Engineer: The target is a ferredoxin from Verrucomicrobiota: MGLIFGDSNTNINGLNINFMADIANRYPENVTGKFYVDNQCIDCDLCRETAPDNFTRNDDGGYSYVYKQPTTPDEEARCKEAMEGCPVEAIGNNGP
The starting antibody Fv, with heavy (HC) and light (LC) chains each numbered sequentially: VH: EVQLVQSGAEVKKPGESLRISCKGSGYKFTGYTIEWVRQMPGKGLEWMGDIDPLYSVTTYSPSFQGHVTISADKSISTAYLQWSSLKASDTAMYYCARRKGRRALVFEYWGQGTLVTVSS VL: DIVMTQTPLSLPVTPGEPASISCKSSQSLLYPRGSLQGLTWYLQKPGQSPQLLIYWASKRASGVPDRFSGSGSGTDFTLKISRVEAEDVGVYYCQNSRQYPVTFGQGTKLEIK

Computed backbone of the complex, before any changes:
């Protein structure tokens, strides 16, 4: 678990503070499983471009969510890549 | 398709009140924040503030805090910008815009603008 | 507040030639993780509302021709048009999309000479 810190911190004036996704704030459209998107999402498209078989957009709310949990090693790797690449750390892997 | 339709042009005198509107359609109105932007004649764009219509949460630019009121009526998918007492310096084009997402400060759709003229 | 400074403020071009617009921010627009930049470009054509052109510094909005490209990081950003067409005339604005308050550059008026 690389340099991920526990609590979310405010990033002001360029301080490099890593946030973690909060399972309590996950969007309701996420299907059950370890990967999820929480309400920090800024709709940046990166997760949907990285793991299109697993992430999609909720057009009613303008955010991403997990519509399919990974079922292959390739999908698992892409979901991890999407999580690690999320600029606001809105993707977690500790879901139910 | 997403549309933002603003109320018509206004000609007012200093000291009068005014409320202009921005009606959203083609999307779930409560899912997106509505922005207000001023453009004075011959000038650039100035962000005034915004509203999350689901919770009626507003954020104002420091330059406009206390000078205007932003509100919404989600039952008719409409956001409002209002002044209690107009000044000649309020003469401008006023745009509403909708964010690309709920939290991103990217203004994806824009209304056609409402010209407000305040003169004696 | 993040101050956005555009250069040039006026940009006369010959059709078919490239154009380049600079936008500098007084603070970094980098998101806390990765390389995403909170910088947006709009075009306001004569007599029209602004329209979204580029977001996150380099992502073209839907329907924007590929002759438009954005680049940059941190505090220095560039919008390029590889071959200017008559329909590209208007005022180009950069915007801090990173944090409140939202702030715009002064605008760059692109016109045909």
């Amino acid at each position: 678990m690389g340099l991920i810190f526990g609590d979310s911190n405010t990033n002001i004036n360029g301080l490099n503070i890593n946030f973690m996704a909060d399972i309590a704030n996950r969007y309701p459209e996420n299907v059950t499983g370890k990967f999820y998107v929480d309400n920090q999402c800024i709709d940046c498209d990166l997760c949907r471009e990285t793991a299109p078989d697993n992430f999609t957009r909720n057009d009613d709310g303008g955010y991403s969510y997990v519509y399919k949990q990974p079922t292959t090693p390739d999908e698992e790797a892409r979901c991890k890549e999407a999580m690690e690449g999320c600029p606001v750390e809105a993707i977690g892997n500790n879901g139910p | 398709e997403v549309q933002l339709v603003q109320s018509g042009a206004e000609v007012k005198k200093p000291g009068e009140s005014l409320r202009i509107s921005c009606k959203g359609s083609g999307y779930k109105f409560t899912g997106y924040t509505i922005e207000w932007v001023r453009q004075m004649p011959g000038k650039g764009l100035e962000w005034m503030g915004d509203i999350d219509p689901l919770y009626s949460v507003t954020t104002y630019s420091p330059s406009f805090q206390g000078h205007v009121t932003i509100s919404a009526d989600k039952s008719i998918s409409t956001a409002y910008l209002q002044w209690s007492s107009l000044k000649a310096s309020d003469t401008a084009m006023y745009y509403c815009a909708r964010r690309k997402g709920r939290r991103a400060l990217v203004f994806e759709y824009w209304g056609q603008g409402t010209l407000v003229t305040v003169s004696s | 507040d993040i101050v956005m400074t555009q250069t040039p403020l006026s940009l006369p071009v010959t059709p078919g030639e490239p154009a380049s617009i600079s936008c500098k921010s007084s603070q970094s627009l980098l998101y806390p993780r990765g390389s995403l930049q909170g910088l947006t470009w709009y075009l306001q054509k004569p007599g029209q509302s602004p329209q979204l052109l580029i977001y996150w510094a380099s992502k073209r909005a839907s329907g924007v021709p590929d002759r438009f490209s954005g680049s940059g990081s941190g505090t220095d950003f560039t919008l390029k048009i590889s071959r200017v067409e008559a329909e590209d005339v208007g005022v180009y604005y950069c915007q801090n999309s990173r944090q409140y308050p939202v702030t715009f550059g002064q605008g760059t008026k692109l016109e045909i000479k």

Analyst: All structures and binding changes here are computed predictions, not measurements.

Engineer: Tell me plainly whether HC K100E and G101A with LC P32L help or harm binding.

Analyst: They harm predicted binding badly. HC Lys100, in CDR-H3, forms salt bridges with target Asp43 and Asp45, which glutamate would probably repel. HC Gly101 and LC Pro32 only graze the target. The mutant has no reliable pose, so the blame can't be divided.

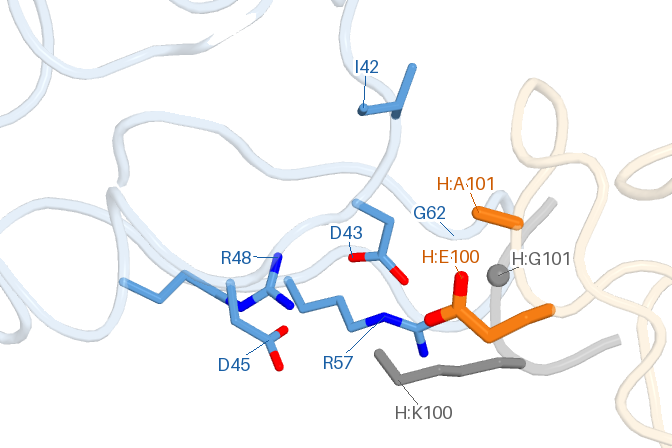
HC K100E and G101A near target Asp43, Asp45 and Arg57, with old side chains gray, new ones orange and target residues blue. Only one of the repeated predictions is pictured each time, with dashes for its possible hydrogen bonds; the description keeps to bonds found in a majority of the models.

Engineer: Quick sanity check on HC R103W with LC R33Y and R98Y: gain, loss, or wash?

Analyst: A large predicted loss, with no dependable pose. LC Arg33, in CDR-L1, pairs with target Glu89, a salt bridge tyrosine can't make. But HC Arg103, against target Gln40, changes too, as does LC Arg98, which has no stable contact.

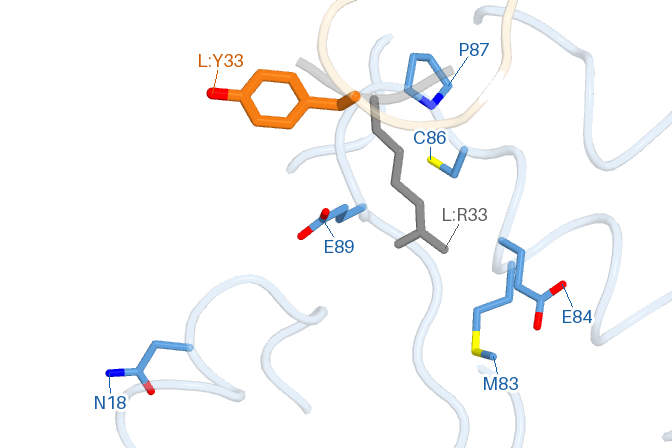
LC R33Y near target Glu84, Pro87 and Glu89.

Engineer: True or false: HC R103G with LC P32G makes a weaker binder.

Analyst: True, it is predicted to weaken, and the pose is uncertain. The side chains touching target Gln40 and Pro87 disappear, and the glycines may loosen both loops.

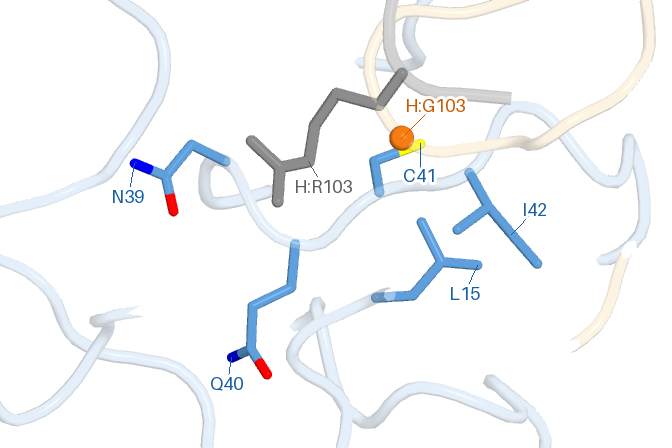
HC R103G near target Asn39, Gln40 and Ile42.

Engineer: Say we engineer in HC A104G. Gain, loss, or no real change?

Analyst: A predicted gain, and the new incumbent. Ala104, in CDR-H3, rests against target Ile42, whereas glycine hardly reaches it. The pose shifts and HC Arg103 settles onto Ile42, so the missing methyl may give the loop room to rearrange.

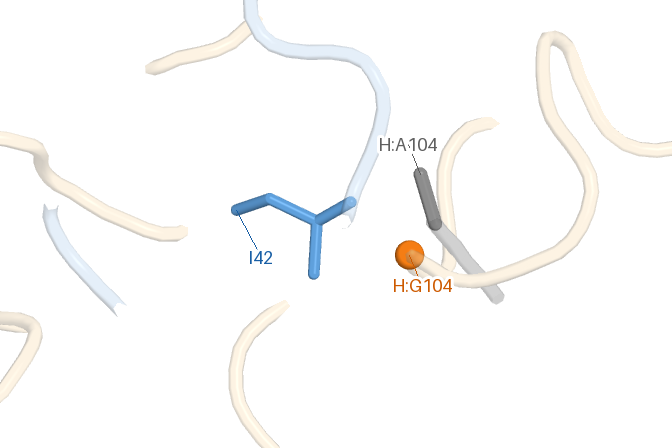
HC A104G beside target Ile42.

Engineer: Does LC Y100F help or harm?

Analyst: Neither, really, in the prediction, so the incumbent stays. Neither ring holds a lasting target contact from this CDR-L3 position, suggesting the hydroxyl is dispensable.

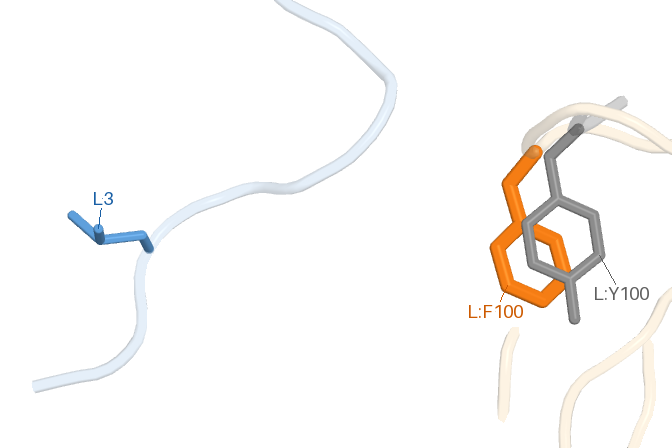
LC Y100F with target Leu3.

Engineer: HC V57A and R102Y with LC L36D: gain, loss, or wash?

Analyst: A large predicted loss, without a trustworthy pose. LC Leu36, in CDR-L1, covers target Cys44 and Pro87, an unwelcoming patch for a charged aspartate. HC Arg102 makes a backbone hydrogen bond with target Gly62, and HC Val57 skims target Met1. No substitution is isolated.

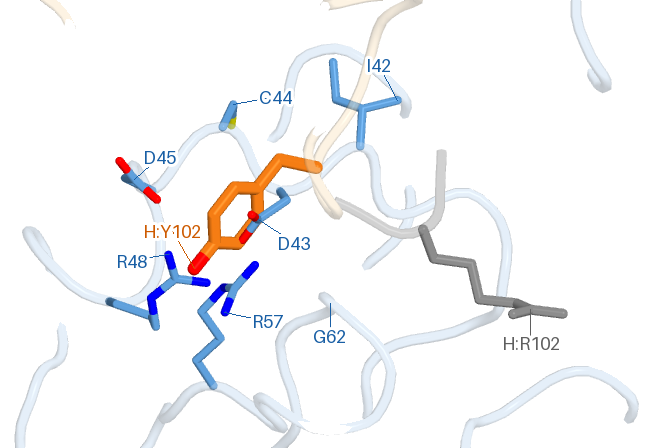
HC R102Y, overlaid on the earlier pose, near target Asp43, Arg57 and Gly62.

Engineer: True or false: HC Y32L and K100R with LC Y31F weaken binding.

Analyst: False, predicted binding strengthens, and this becomes the incumbent. HC Leu32, in CDR-H1, gives up tyrosine's hydrogen bonds to target Arg57, Asp59 and Gly62. HC Arg100 keeps the salt bridges, and LC Phe31, in CDR-L1, still covers target Ile42, Pro87 and Val88. HC Arg102 gains a backbone hydrogen bond with target Gly61, and HC Arg103 reaches target Cys41. Better seating of CDR-H3 may explain it, but the credit is shared.

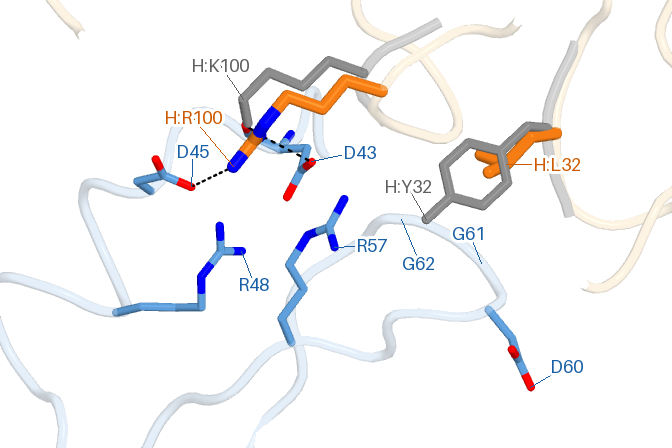
HC K100R and Y32L near target Asp43, Asp45, Arg57 and Gly61.

Engineer: Suppose we put in HC R100V with LC F31L and L36I. Any real change?

Analyst: A large predicted loss, in a different pose. HC Val100 touches target Ile42 but can't pair with the aspartates. LC Leu31 leaves the hydrophobic patch for target Phe5, and LC Ile36 trades target Pro87 for Leu46. Both charge pairing and shape fit seem to suffer.

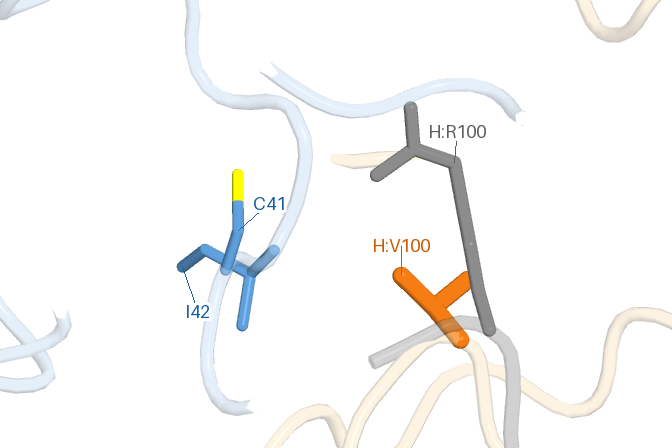
HC R100V near target Cys41 and Ile42, with the old binder overlaid on the new pose.

Engineer: Do HC L32Q with LC Y55R and W56F help or harm?

Analyst: They harm predicted binding, despite new polar contacts. HC Gln32 hydrogen-bonds to the target backbone at Asp60 and Gly61. LC Arg55, in the framework, pairs with target Asp45, and LC Phe56, in CDR-L2, keeps tryptophan's contacts with target Ile42 and Cys44. But the pose shifts, LC Lys59 loses Asp45, and HC Lys28 leaves Asp60. The new bonds may merely displace existing ones.

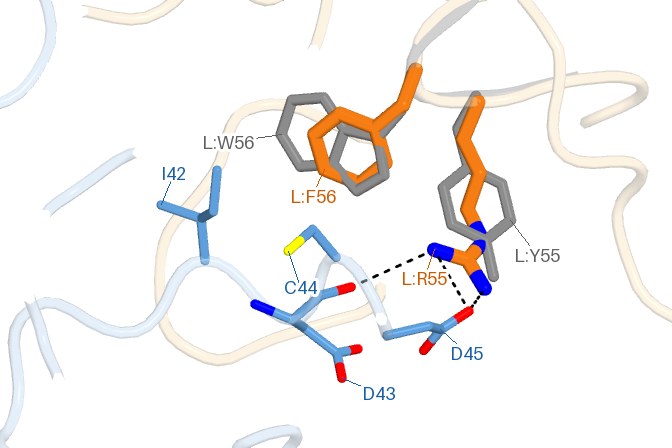
LC W56F and Y55R near target Ile42, Cys44 and Asp45, with the old binder overlaid on the new pose.

Engineer: Quick check on HC V106I with LC Y100H: gain, loss, or wash?

Analyst: A predicted gain, carried forward. Neither CDR3 position steadily touches the target, before or after. HC Arg102 picks up target Tyr27, while HC Arg100 loses its hydrogen bond to the target's Asp43 backbone. The contacts don't really explain this one.

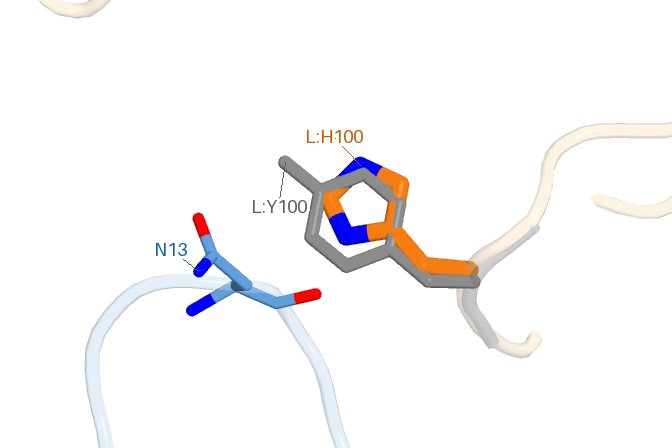
LC Y100H with target Asn13, with the old binder overlaid on the new pose.

Engineer: True or false: HC R103Y makes a weaker binder.

Analyst: True, much weaker in the prediction. Arg103 hydrogen-bonds to the target's Asn39 backbone and lies along Cys41 and Ile42, while tyrosine only leans on Asn39. HC Arg102 also loses target Gly61 and Tyr63, and LC Phe31 loses target Pro87. Arginine's long, flexible chain and hydrogen-bonding tip apparently help position the surrounding interface.

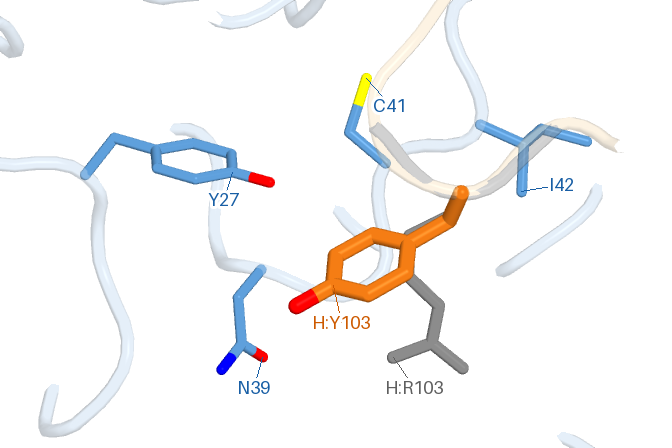
HC R103Y near target Asn39, Cys41 and Ile42, with the old binder overlaid on the new pose.

Engineer: Say we introduce HC G101S and G104A with LC K59R. Gain, loss, or no real change?

Analyst: No real predicted change, so the incumbent stays. HC Ser101 adds a hydrogen bond to target Asp43, and HC Ala104 only brushes target Ile42. LC Arg59, in CDR-L2, pairs with target Glu49 as well as Asp45. LC Leu36 gains Ile42, but LC Phe31 loses target Pro87, so the effects may cancel.

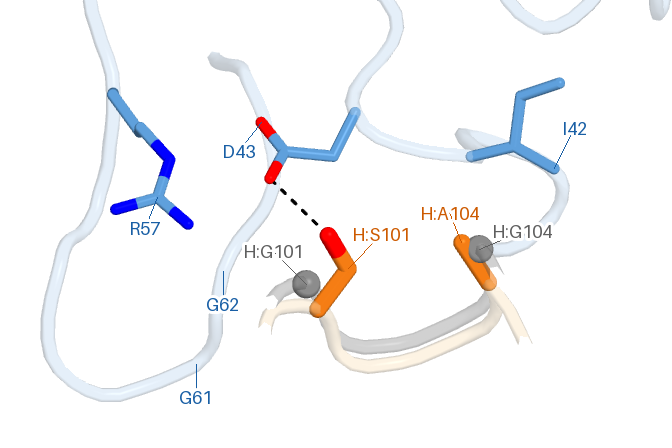
HC G101S and G104A near target Ile42 and Asp43.

Engineer: Does HC G104K help or harm?

Analyst: It harms predicted binding severely, leaving no credible pose. Gly104 sits beside the target's hydrophobic Ile42, where a long, charged side chain probably doesn't fit. Acidic residues nearby don't make every added positive charge useful.

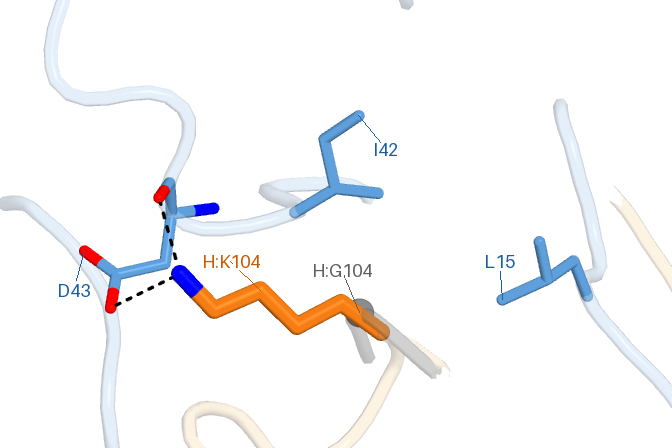
HC G104K near target Ile42 and Asp43.

Engineer: HC R99M and R100K with LC H100E: gain, loss, or wash?

Analyst: A predicted gain, and it becomes the incumbent. HC Arg100 by now lacks its salt bridges and sits near target Arg48 and Arg57. Lys100 regains target Asp43 and is clear of Arg48, which may ease repulsion. HC position 99 still has no stable contact, and LC Glu100 just grazes target Met1. The pose shifts and HC Arg102 leaves target Tyr27, so lysine can't take sole credit.

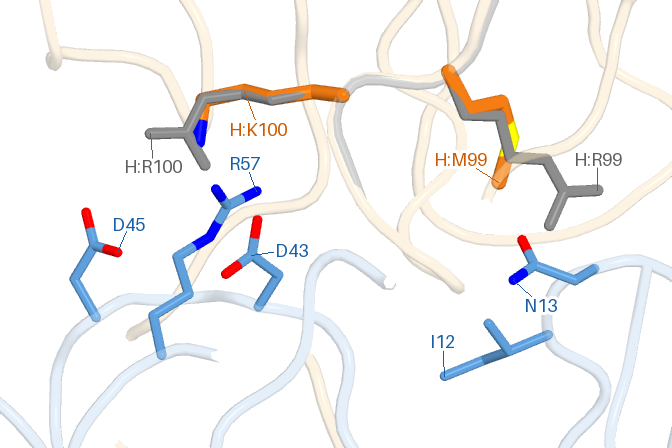
HC R100K and R99M near target Asp43, Asp45 and Arg57.

Engineer: True or false: HC L32K, M99H and R103I weaken binding.

Analyst: True, predicted binding falls sharply. HC Lys32 still touches target Gly61, and HC His99 stays out of contact. HC Ile103 can't make arginine's hydrogen bonds to the target backbone at Gly2 and Asn39. The pose slides toward target Ile12 and Asn13, pulling LC Arg33 off target Pro87 and HC Lys28 off target Asp60. Losing Arg103 is a plausible cause, though not isolated here.

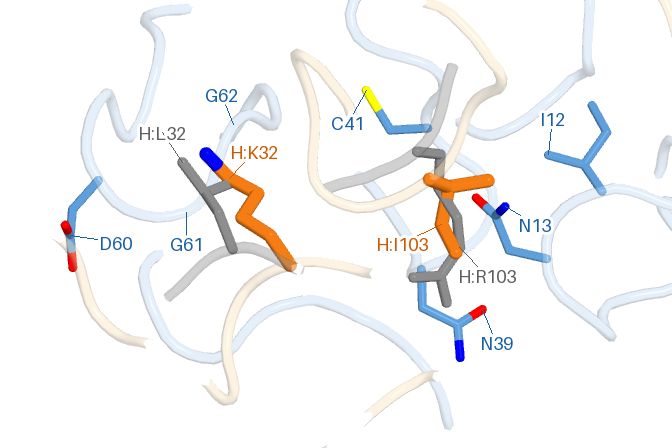
HC R103I and L32K near target Ile12, Asn39 and Gly61.

Engineer: Which design is best overall?

Analyst: The one carrying HC Y32L, R99M, A104G and V106I with LC Y31F and Y100E, with HC Lys100 restored. It is predicted to bind far better than the start, with a confidently modelled interface.
Its sequence: VH: EVQLVQSGAEVKKPGESLRISCKGSGYKFTGLTIEWVRQMPGKGLEWMGDIDPLYSVTTYSPSFQGHVTISADKSISTAYLQWSSLKASDTAMYYCARMKGRRGLIFEYWGQGTLVTVSS VL: DIVMTQTPLSLPVTPGEPASISCKSSQSLLFPRGSLQGLTWYLQKPGQSPQLLIYWASKRASGVPDRFSGSGSGTDFTLKISRVEAEDVGVYYCQNSRQEPVTFGQGTKLEIK

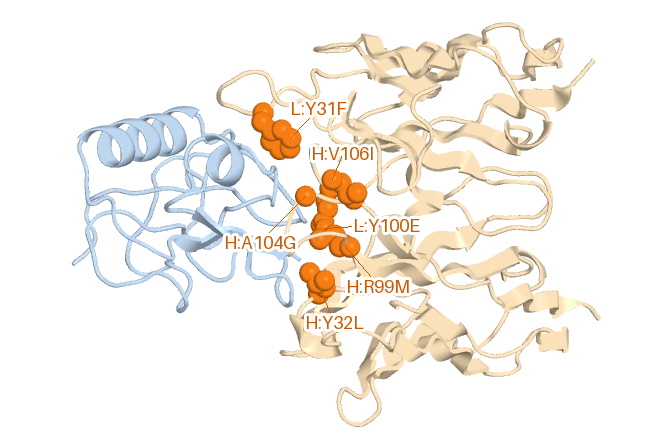
The final complex, with the target pale blue, the binder pale orange and side chains that differ from the start as orange spheres.

Engineer: What does this target want from a binder?

Analyst: The predictions favor a hydrophobic center with well-placed positive charges around it. LC Phe31, Leu36 and Trp56 cover target Ile42, Cys44, Pro87 and Val88. HC Lys100 meets target Asp43, LC Lys59 meets target Asp45 and Glu49, and LC Arg33 meets target Glu89.

In CDR-H3, they favor arginine at 103, glycine or at most alanine at 104, and the backbone of 102 bonded to target Gly61 and Gly62. Avoid replacing HC Arg103 or putting lysine at HC 104. On less direct evidence, from combined substitutions, avoid removing the positive charge at HC 100 or LC 33, putting an acid at LC 36, or adding polar contacts that displace existing ones.